Q: What surface of the target does this nanobody cover?

A: A patch of strands and neighboring loops on a DUF4394 domain-containing protein from Alphaproteobacteria. All structures and effects on binding described here come from computation, not from experiment.

Q: The target sequence is: MAAQDPYSSNAPTADGPANRIFAVVPSDSLDLAFVTTGVFVGQGGDLAVQDRSSGEAVVFRNLADGTGLPIRVARVLATGTTAGQIVGMA

The starting nanobody, numbered sequentially rather than by an antibody scheme, is: QVQLVESGGGLVQAGGSLRLSCAASRSVTGIVVMGWYRQAPGKQRELVADIDSDGDADYADSVKGRFTIARDNAKNTAYLQMNSLKPEDTAVYYCNAILRRRGFTVLWGQGTQVTVSS

Computed backbone of the complex, before any changes:
């Protein structure tokens, strides 16, 4: 299932008004319900995401607890993700 | 400490219906999303449906038209009406809630088994 992008032409705005909040369950095979405008990490660690243009993994390493990233992603990978309490914003 | 309490799972024949319920264990403010995920053996946990406090719901493509999520904000309770059940719907169903505090906190229920027999 492909993620929907309610803000397909917008820049990431993790600190702006989010229209939707949803839990992220990392998966190597399943896309998120929506392309994010931000990702919140409640329990720190590494966050592996699939780059939308190349399809390759990009890993944000050593994120602190409570970090918000203003990133647009369609998939958070299970392989490479050690962070928890992950919340998507769109 | 808020806990999610699930009910309504069980065994049902294909084509049948079940209604799952999930309630927060105490009255609480700040629940911005409630939802249901499922995990079949050997599969990854996947979204089934979620609903925000305004009643806006999202569904996985595989359940659209068959499942309906609803929420009672006063009772901090979410319901999943599952109609036209198929053997492929067999899974452990997990309730989920997202609380806004000083950040976000994700809560999961313990899971309830749904088994659809032919």
């Amino acid at each position: 299932m492909a993620a929907q992008d309610p803000y397909s032409s917008n820049a990431p705005t993790a600190d702006g008004p989010a229209n939707r909040i949803f839990a992220v369950v990392p998966s190597d095979s399943l896309d998120l319900a929506f392309v994010t405008t931000g990702v919140f990490v409640g329990q720190g660690g590494d966050l592996a995401v699939q780059d939308r243009s190349s399809g390759e993994a990009v890993v944000f390493r050593n994120l602190a607890d409570g970090t918000g990233l203003p990133i647009r992603v369609a998939r958070v990978l299970a392989t490479g993700t050690t962070a928890g309490q992950i919340v998507g914003m769109a | 400490q808020v806990q999610l309490v699930e009910s309504g799972g069980g065994l049902v024949q294909a084509g049948g219906s079940l209604r799952l319920s999930c309630a927060a264990s105490r009255s609480v403010t700040g629940i911005v999303v409630m939802g249901w995920y499922r995990q079949a053996p050997g599969k990854q946990r996947e979204l089934v449906a979620d609903i925000d406090s305004d009643g806006d719901a999202d569904y996985a493509d595989s359940v659209k038209g068959r499942f309906t999520i609803a929420r009672d904000n006063a009772k901090n309770t979410a319901y999943l009406q599952m109609n036209s059940l198929k053997p492929e719907d067999t899974a452990v169903y997990y309730c989920n809630a997202i609380l806004r505090r000083r950040g976000f906190t994700v809560l999961w229920g313990q899971g309830t088994q749904v088994t659809v027999s032919s």

How do they meet?

A: The binder's CDR3 lies against the target's I21, F22, A23, F40 and V87, while CDR2 reaches its R20. Framework Y37 hydrogen-bonds to the backbone of target A23 and, like W108, rests on target V25. Each variant is compared with the parent sequence, the best design up to that point.

Q: What does D58S/V106P do to the binder?

A: In CDR2, D58 forms a salt bridge with target R20 and touches F34; in CDR3, V106 contacts target Q85 and hydrogen-bonds to it through the backbone. The pair is predicted to weaken binding severely, and no reliable pose emerges. Serine lacks the charge and proline lacks a backbone NH, so either could be responsible.

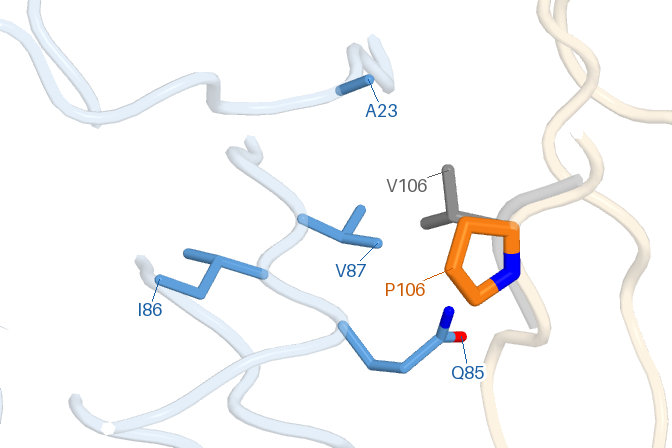
V106P overlaid on the parent's pose near target Q85 and V87, with the old side chain gray, the new one orange and target residues blue. Each close-up shows one of several predicted models, with close polar atoms joined by dashes; some don't hold up in repeat predictions, and the text doesn't count them.

Q: What about F104L?

A: F104, in CDR3, sits against the target's I21, F40 and V87. Leucine is expected to reduce affinity sharply. The binder cannot be placed with confidence, which suggests that this hydrophobic patch needs the broad, flat ring.

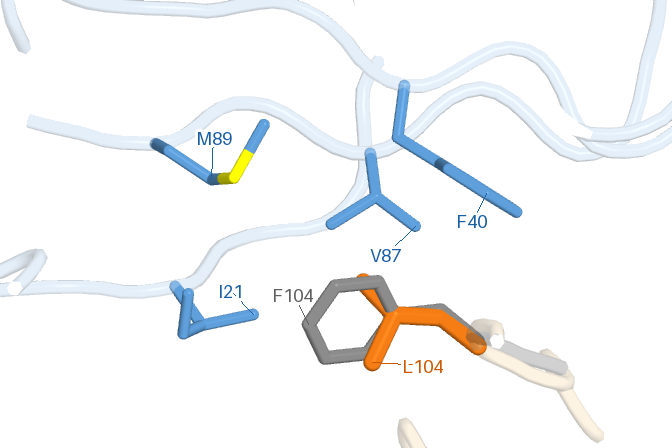
F104L overlaid on the parent's pose beside target I21, F40, V87 and M89.

Q: And F104I?

A: This replaces the same ring on the same three target residues, and it too is predicted to be strongly deleterious. Again there is no dependable pose. A differently branched aliphatic side chain apparently cannot stand in for phenylalanine either.

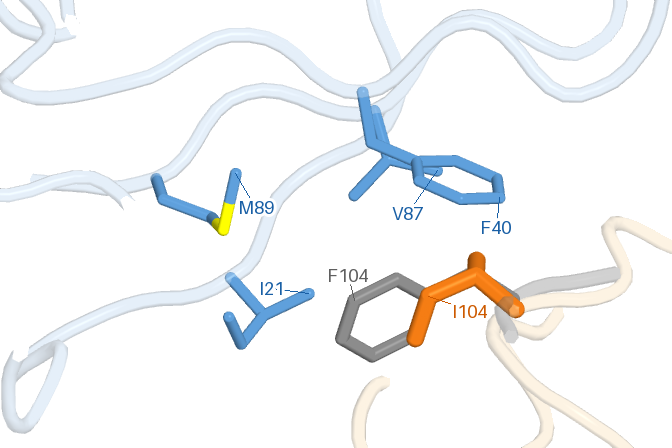
F104I overlaid on the parent's pose beside target I21, F40, V87 and M89.

Q: How does V33N/N96D fare?

A: V33 in CDR1 leans on target I21, and N96 in CDR3 only grazes target A23. Together the substitutions are predicted to strengthen binding, and this variant becomes the parent sequence. N33 and D96 keep those contacts, while binder Y37 gains packing against A23 and V106 loses its packing against Q85. These small shifts neither explain the gain nor show which substitution matters.

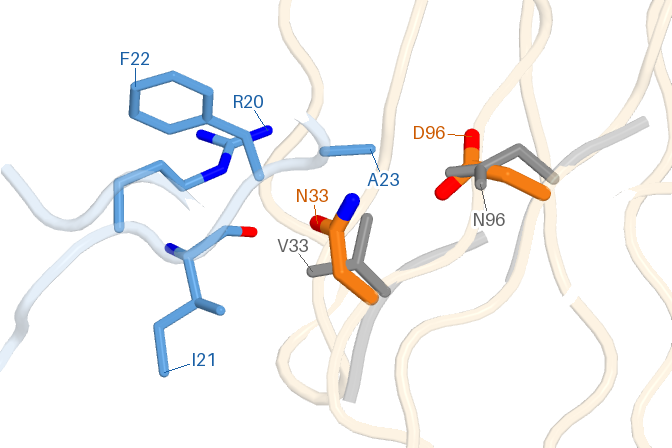
V33N/N96D beside target R20, I21, F22 and A23.

Q: What happens with R100Q?

A: R100, in CDR3, just brushes target I21. The substitution is predicted to be neutral, so the parent sequence stays. Q100 makes no lasting target contact; elsewhere, binder V106 regains its packing on Q85 and Q44 loses a hydrogen bond to target S29. The arginine seems to contribute little.

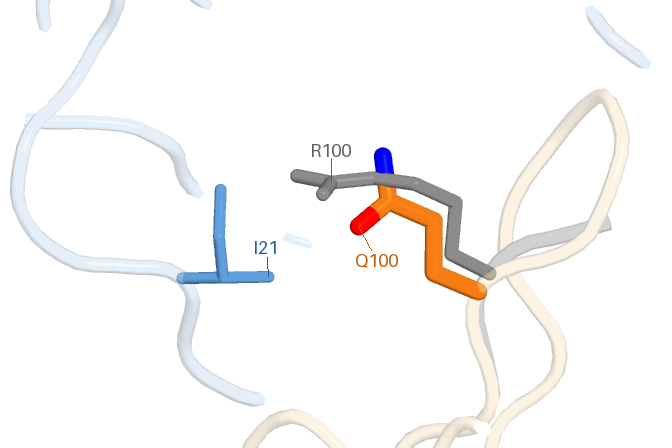
R100Q near target I21.

Q: What is the effect of D58N/F104V?

A: In this parent, D58 rests on target F34, and F104 covers I21, F40 and V87. The variant is predicted to diminish binding. N58 still touches F34, but V104 reaches only V87. Binder N33 gains a hydrogen bond to target R20, and Y37 loses its packing on A23. Reduced coverage at 104 is a plausible cause, though D58N may contribute, and the contacts do not say why this pose survives when those with leucine and isoleucine do not.

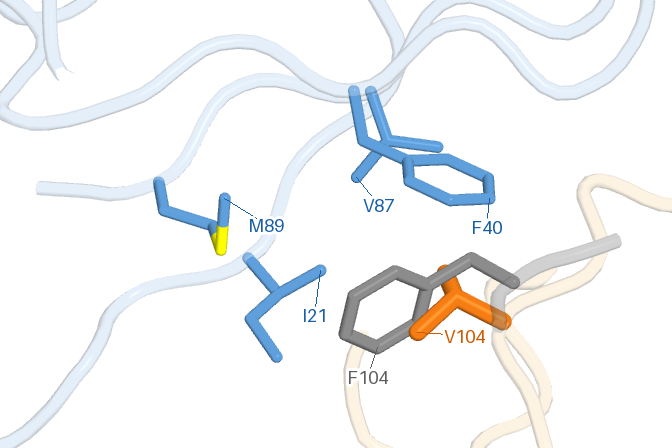
F104V beside target I21, F40, V87 and M89.

Q: What about D56R/T105I?

A: D56 in CDR2 makes a backbone hydrogen bond with target R20, and T105 in CDR3 lightly touches target Q85. This pair is expected to enhance affinity and is carried forward in the parent sequence. R56 hydrogen-bonds to the backbone of target A18 and lies along A18 and R20, while I105 remains marginal. Arginine's reach may outweigh the repulsion from the nearby positive R20, but neither substitution is tested alone.

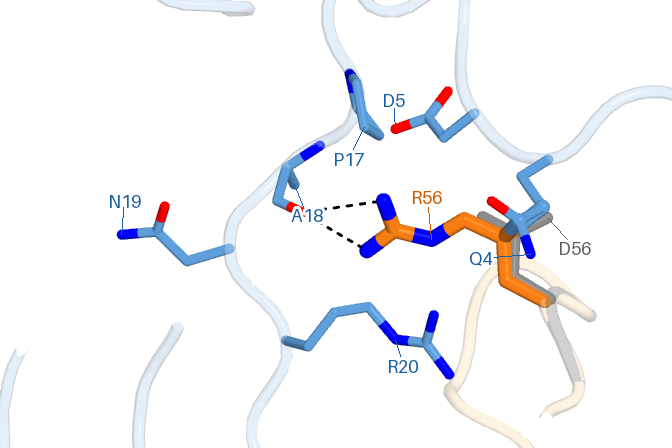
D56R near target P17, A18, N19 and R20, with the old binder overlaid on the new pose.

Q: What does R100Q do in this background?

A: R100 still has only a glancing contact with target I21. Binding is predicted to be essentially unchanged, and the substitution is not kept. Q100 again has no stable partner, consistent with a peripheral position.

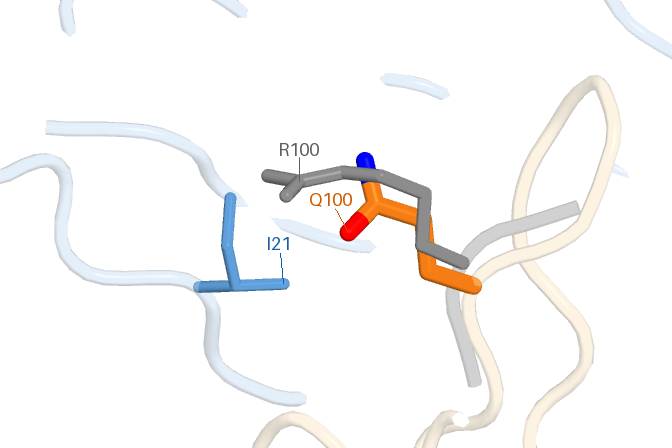
R100Q in the updated parent, near target I21.

Q: And R100K/F104I?

A: R100 skims target I21, whereas F104 spans I21, F40 and V87. A large loss of affinity is expected, with no trustworthy pose. F104I is the likelier cause, since it has that effect alone in the starting design and lysine preserves the charge at 100.

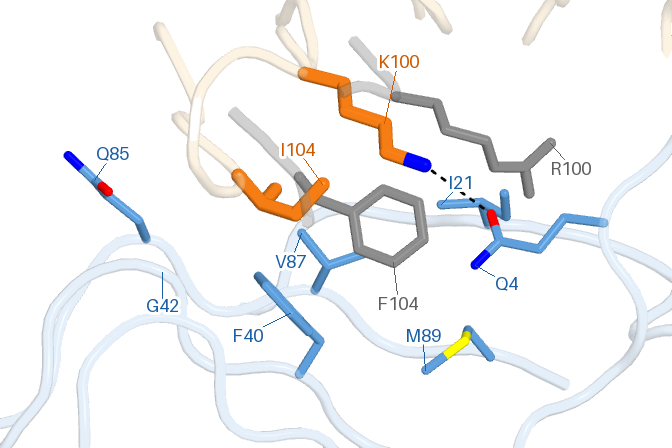
R100K/F104I with target residues including I21, F40, V87 and M89.

Q: What does the reversion D96N do?

A: D96 makes only faint contact with target A23. Restoring asparagine is predicted to be neutral, and the parent keeps D96. N96 touches A23 just as lightly. The charge seems unimportant here, which points to V33N as the source of the earlier gain, although the background has changed since.

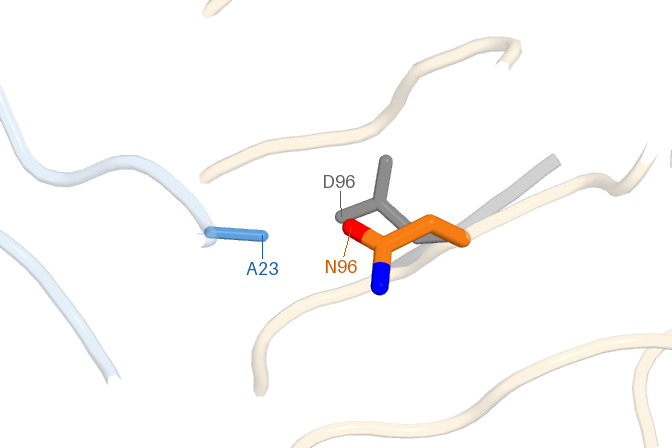
D96N beside target A23.

Q: How about I98M?

A: I98, in CDR3, nestles among the target's I21, F22, A23 and V87. Methionine is predicted to diminish binding drastically. The nanobody adopts a different pose, with M98 against target Q50, A57 and L77. The longer, unbranched side chain probably fits the original site poorly.

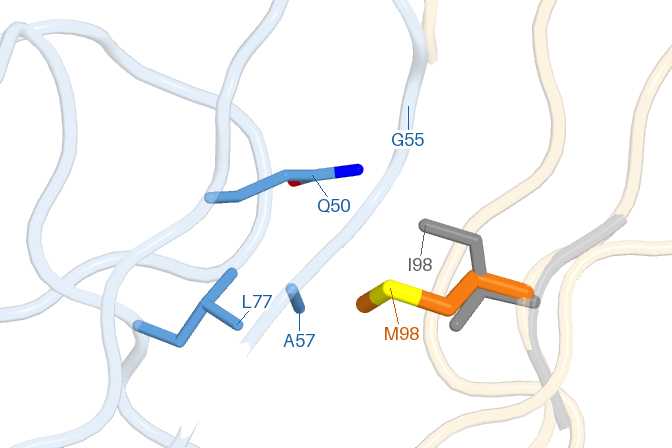
I98M near target Q50, G55, A57 and L77, with the old binder overlaid on the new pose.

Q: What follows from G55S?

A: G55, in CDR2, has no persistent contact with the target. Serine is predicted to leave binding about the same and is not retained. S55 also stays clear of the target, which may explain the tolerance, although neighboring R56 gains a backbone hydrogen bond to target R20.

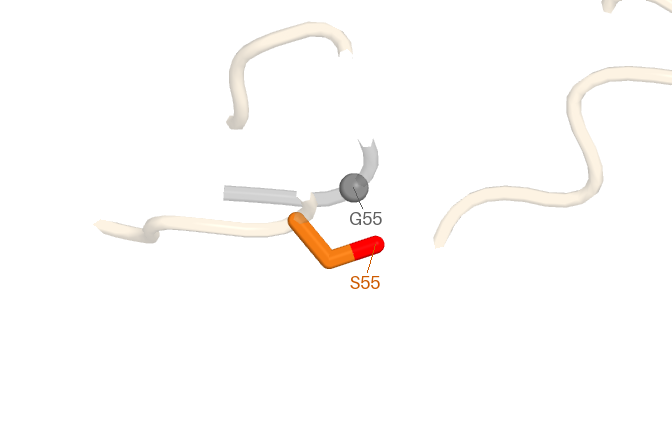
G55S, with no target residue close enough to be drawn.

Q: What about R100E/F104Q?

A: The old residues are the arginine at the edge of target I21 and the ring on I21, F40 and V87. Replacing both is predicted to be highly deleterious, and no credible pose remains. Polar glutamine is probably a poor match for that hydrophobic patch, though the charge reversal at 100 could add to the loss.

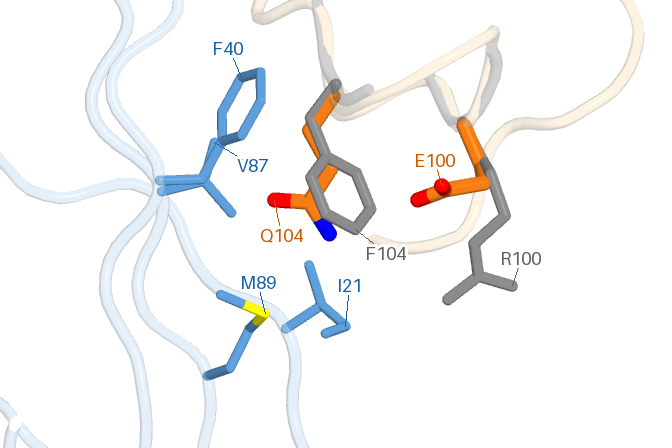
R100E/F104Q overlaid on the parent's pose beside target I21, F40, V87 and M89.

Q: And I98V?

A: I98 contacts target I21, F22, A23 and V87. Valine is predicted to boost binding, making this the new parent sequence. V98 keeps F22, A23 and V87 but gives up I21, and binder D58 no longer packs against target F34. Taken with the methionine result, this suggests a tight site where a short, branched side chain sits more comfortably.

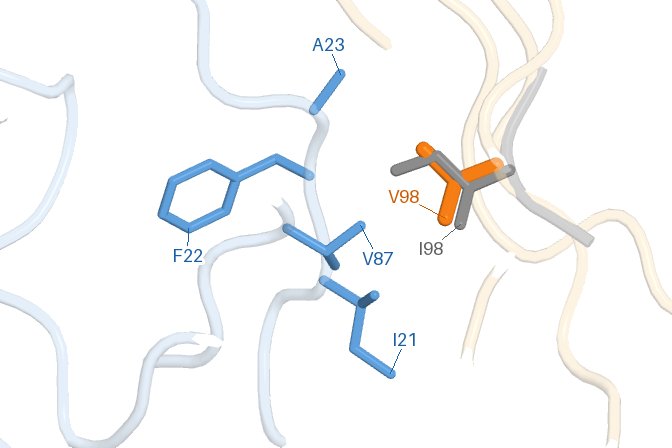
I98V among target I21, F22, A23 and V87.

Q: How does R56V/D58G compare?

A: R56 lies along target A18 and R20 and hydrogen-bonds to both, while D58 now only brushes R20 and A33. The variant is predicted to weaken binding. V56 retains just the backbone hydrogen bond to R20, and G58 scarcely touches that residue. New packing of binder Q44 on target S27 and V106 on A23 does not compensate. Losing the A18 contacts may be the cost, though glycine could also loosen CDR2.

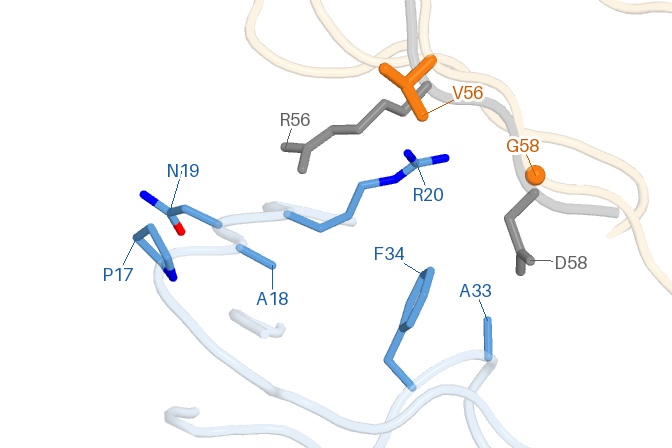
R56V/D58G near target A18, R20, A33 and F34.

Q: What does V32I/G103A do?

A: V32 in CDR1 rests against target I21, and G103 in CDR3 grazes target F40. The pair is expected to reduce affinity greatly. I32 still meets I21 and A103 now presses on F40, but the pose shifts. Added bulk at either position may crowd the interface, or CDR3 may need glycine's flexibility.

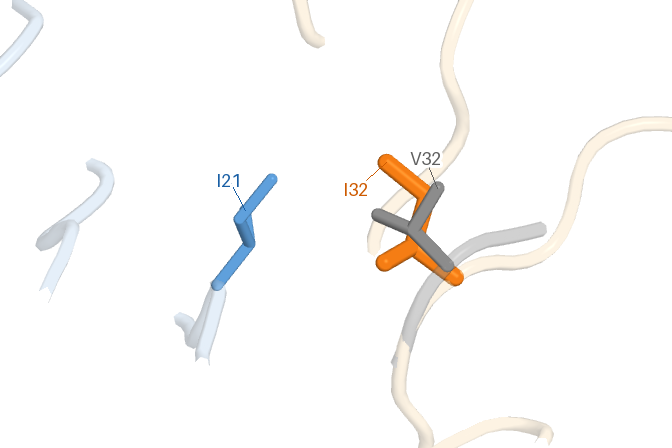
V32I beside target I21.

Q: And N33V/F104L?

A: N33 touches target I21, and F104 here covers I21, F40, V87 and M89. The prediction is a steep weakening of binding, without a convincing pose. F104L alone does as much in the starting design, so this says little about position 33.

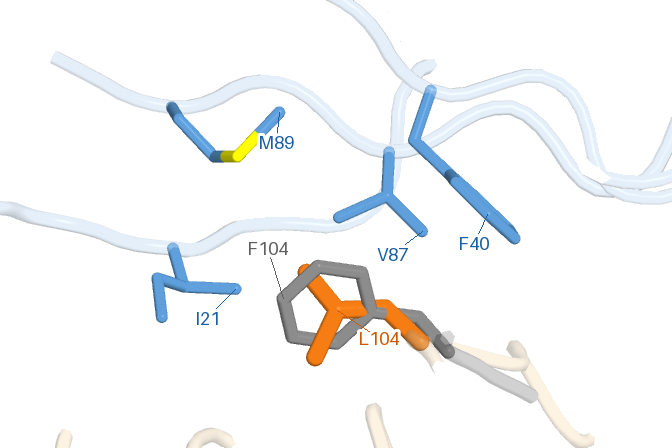
F104L overlaid on the parent's pose beside target I21, F40, V87 and M89.

Q: Which design comes out best overall?

A: The one carrying V33N/D56R/N96D/I98V/T105I. It is predicted to bind far better than the start, with a confidently modelled interface.

Its sequence is: QVQLVESGGGLVQAGGSLRLSCAASRSVTGIVNMGWYRQAPGKQRELVADIDSDGRADYADSVKGRFTIARDNAKNTAYLQMNSLKPEDTAVYYCDAVLRRRGFIVLWGQGTQVTVSS

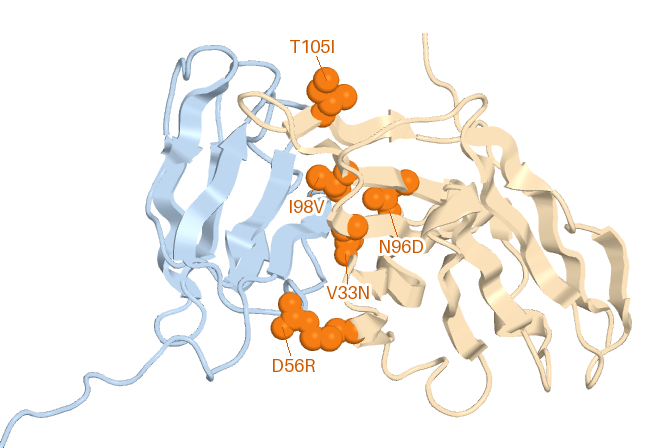
The whole final complex, with the target pale blue, the binder pale orange and side chains that differ from the start as orange spheres.

Q: So what does this target want from a binder?

A: The predictions favor a close hydrophobic fit from CDR3: phenylalanine at 104 over target I21, F40, V87 and M89, and a compact valine at 98 against F22, A23 and V87. In CDR1, V32 and N33 adjoin target I21. In CDR2, the favored design has a long arginine at 56 reaching target A18, while D50 and D52 form salt bridges with R20. Binder Y37, Q44 and V106 hydrogen-bond to target A23, D28 and Q85, respectively, and W108 rests on V25. These supporting contacts are not tested individually.

Serine at 55, asparagine at 96 and glutamine at 100 appear tolerated. The predictions argue against aliphatic or polar replacements for F104 and against methionine at 98. They also disfavor D58S/V106P, R56V/D58G and V32I/G103A, without showing which member of each pair to avoid.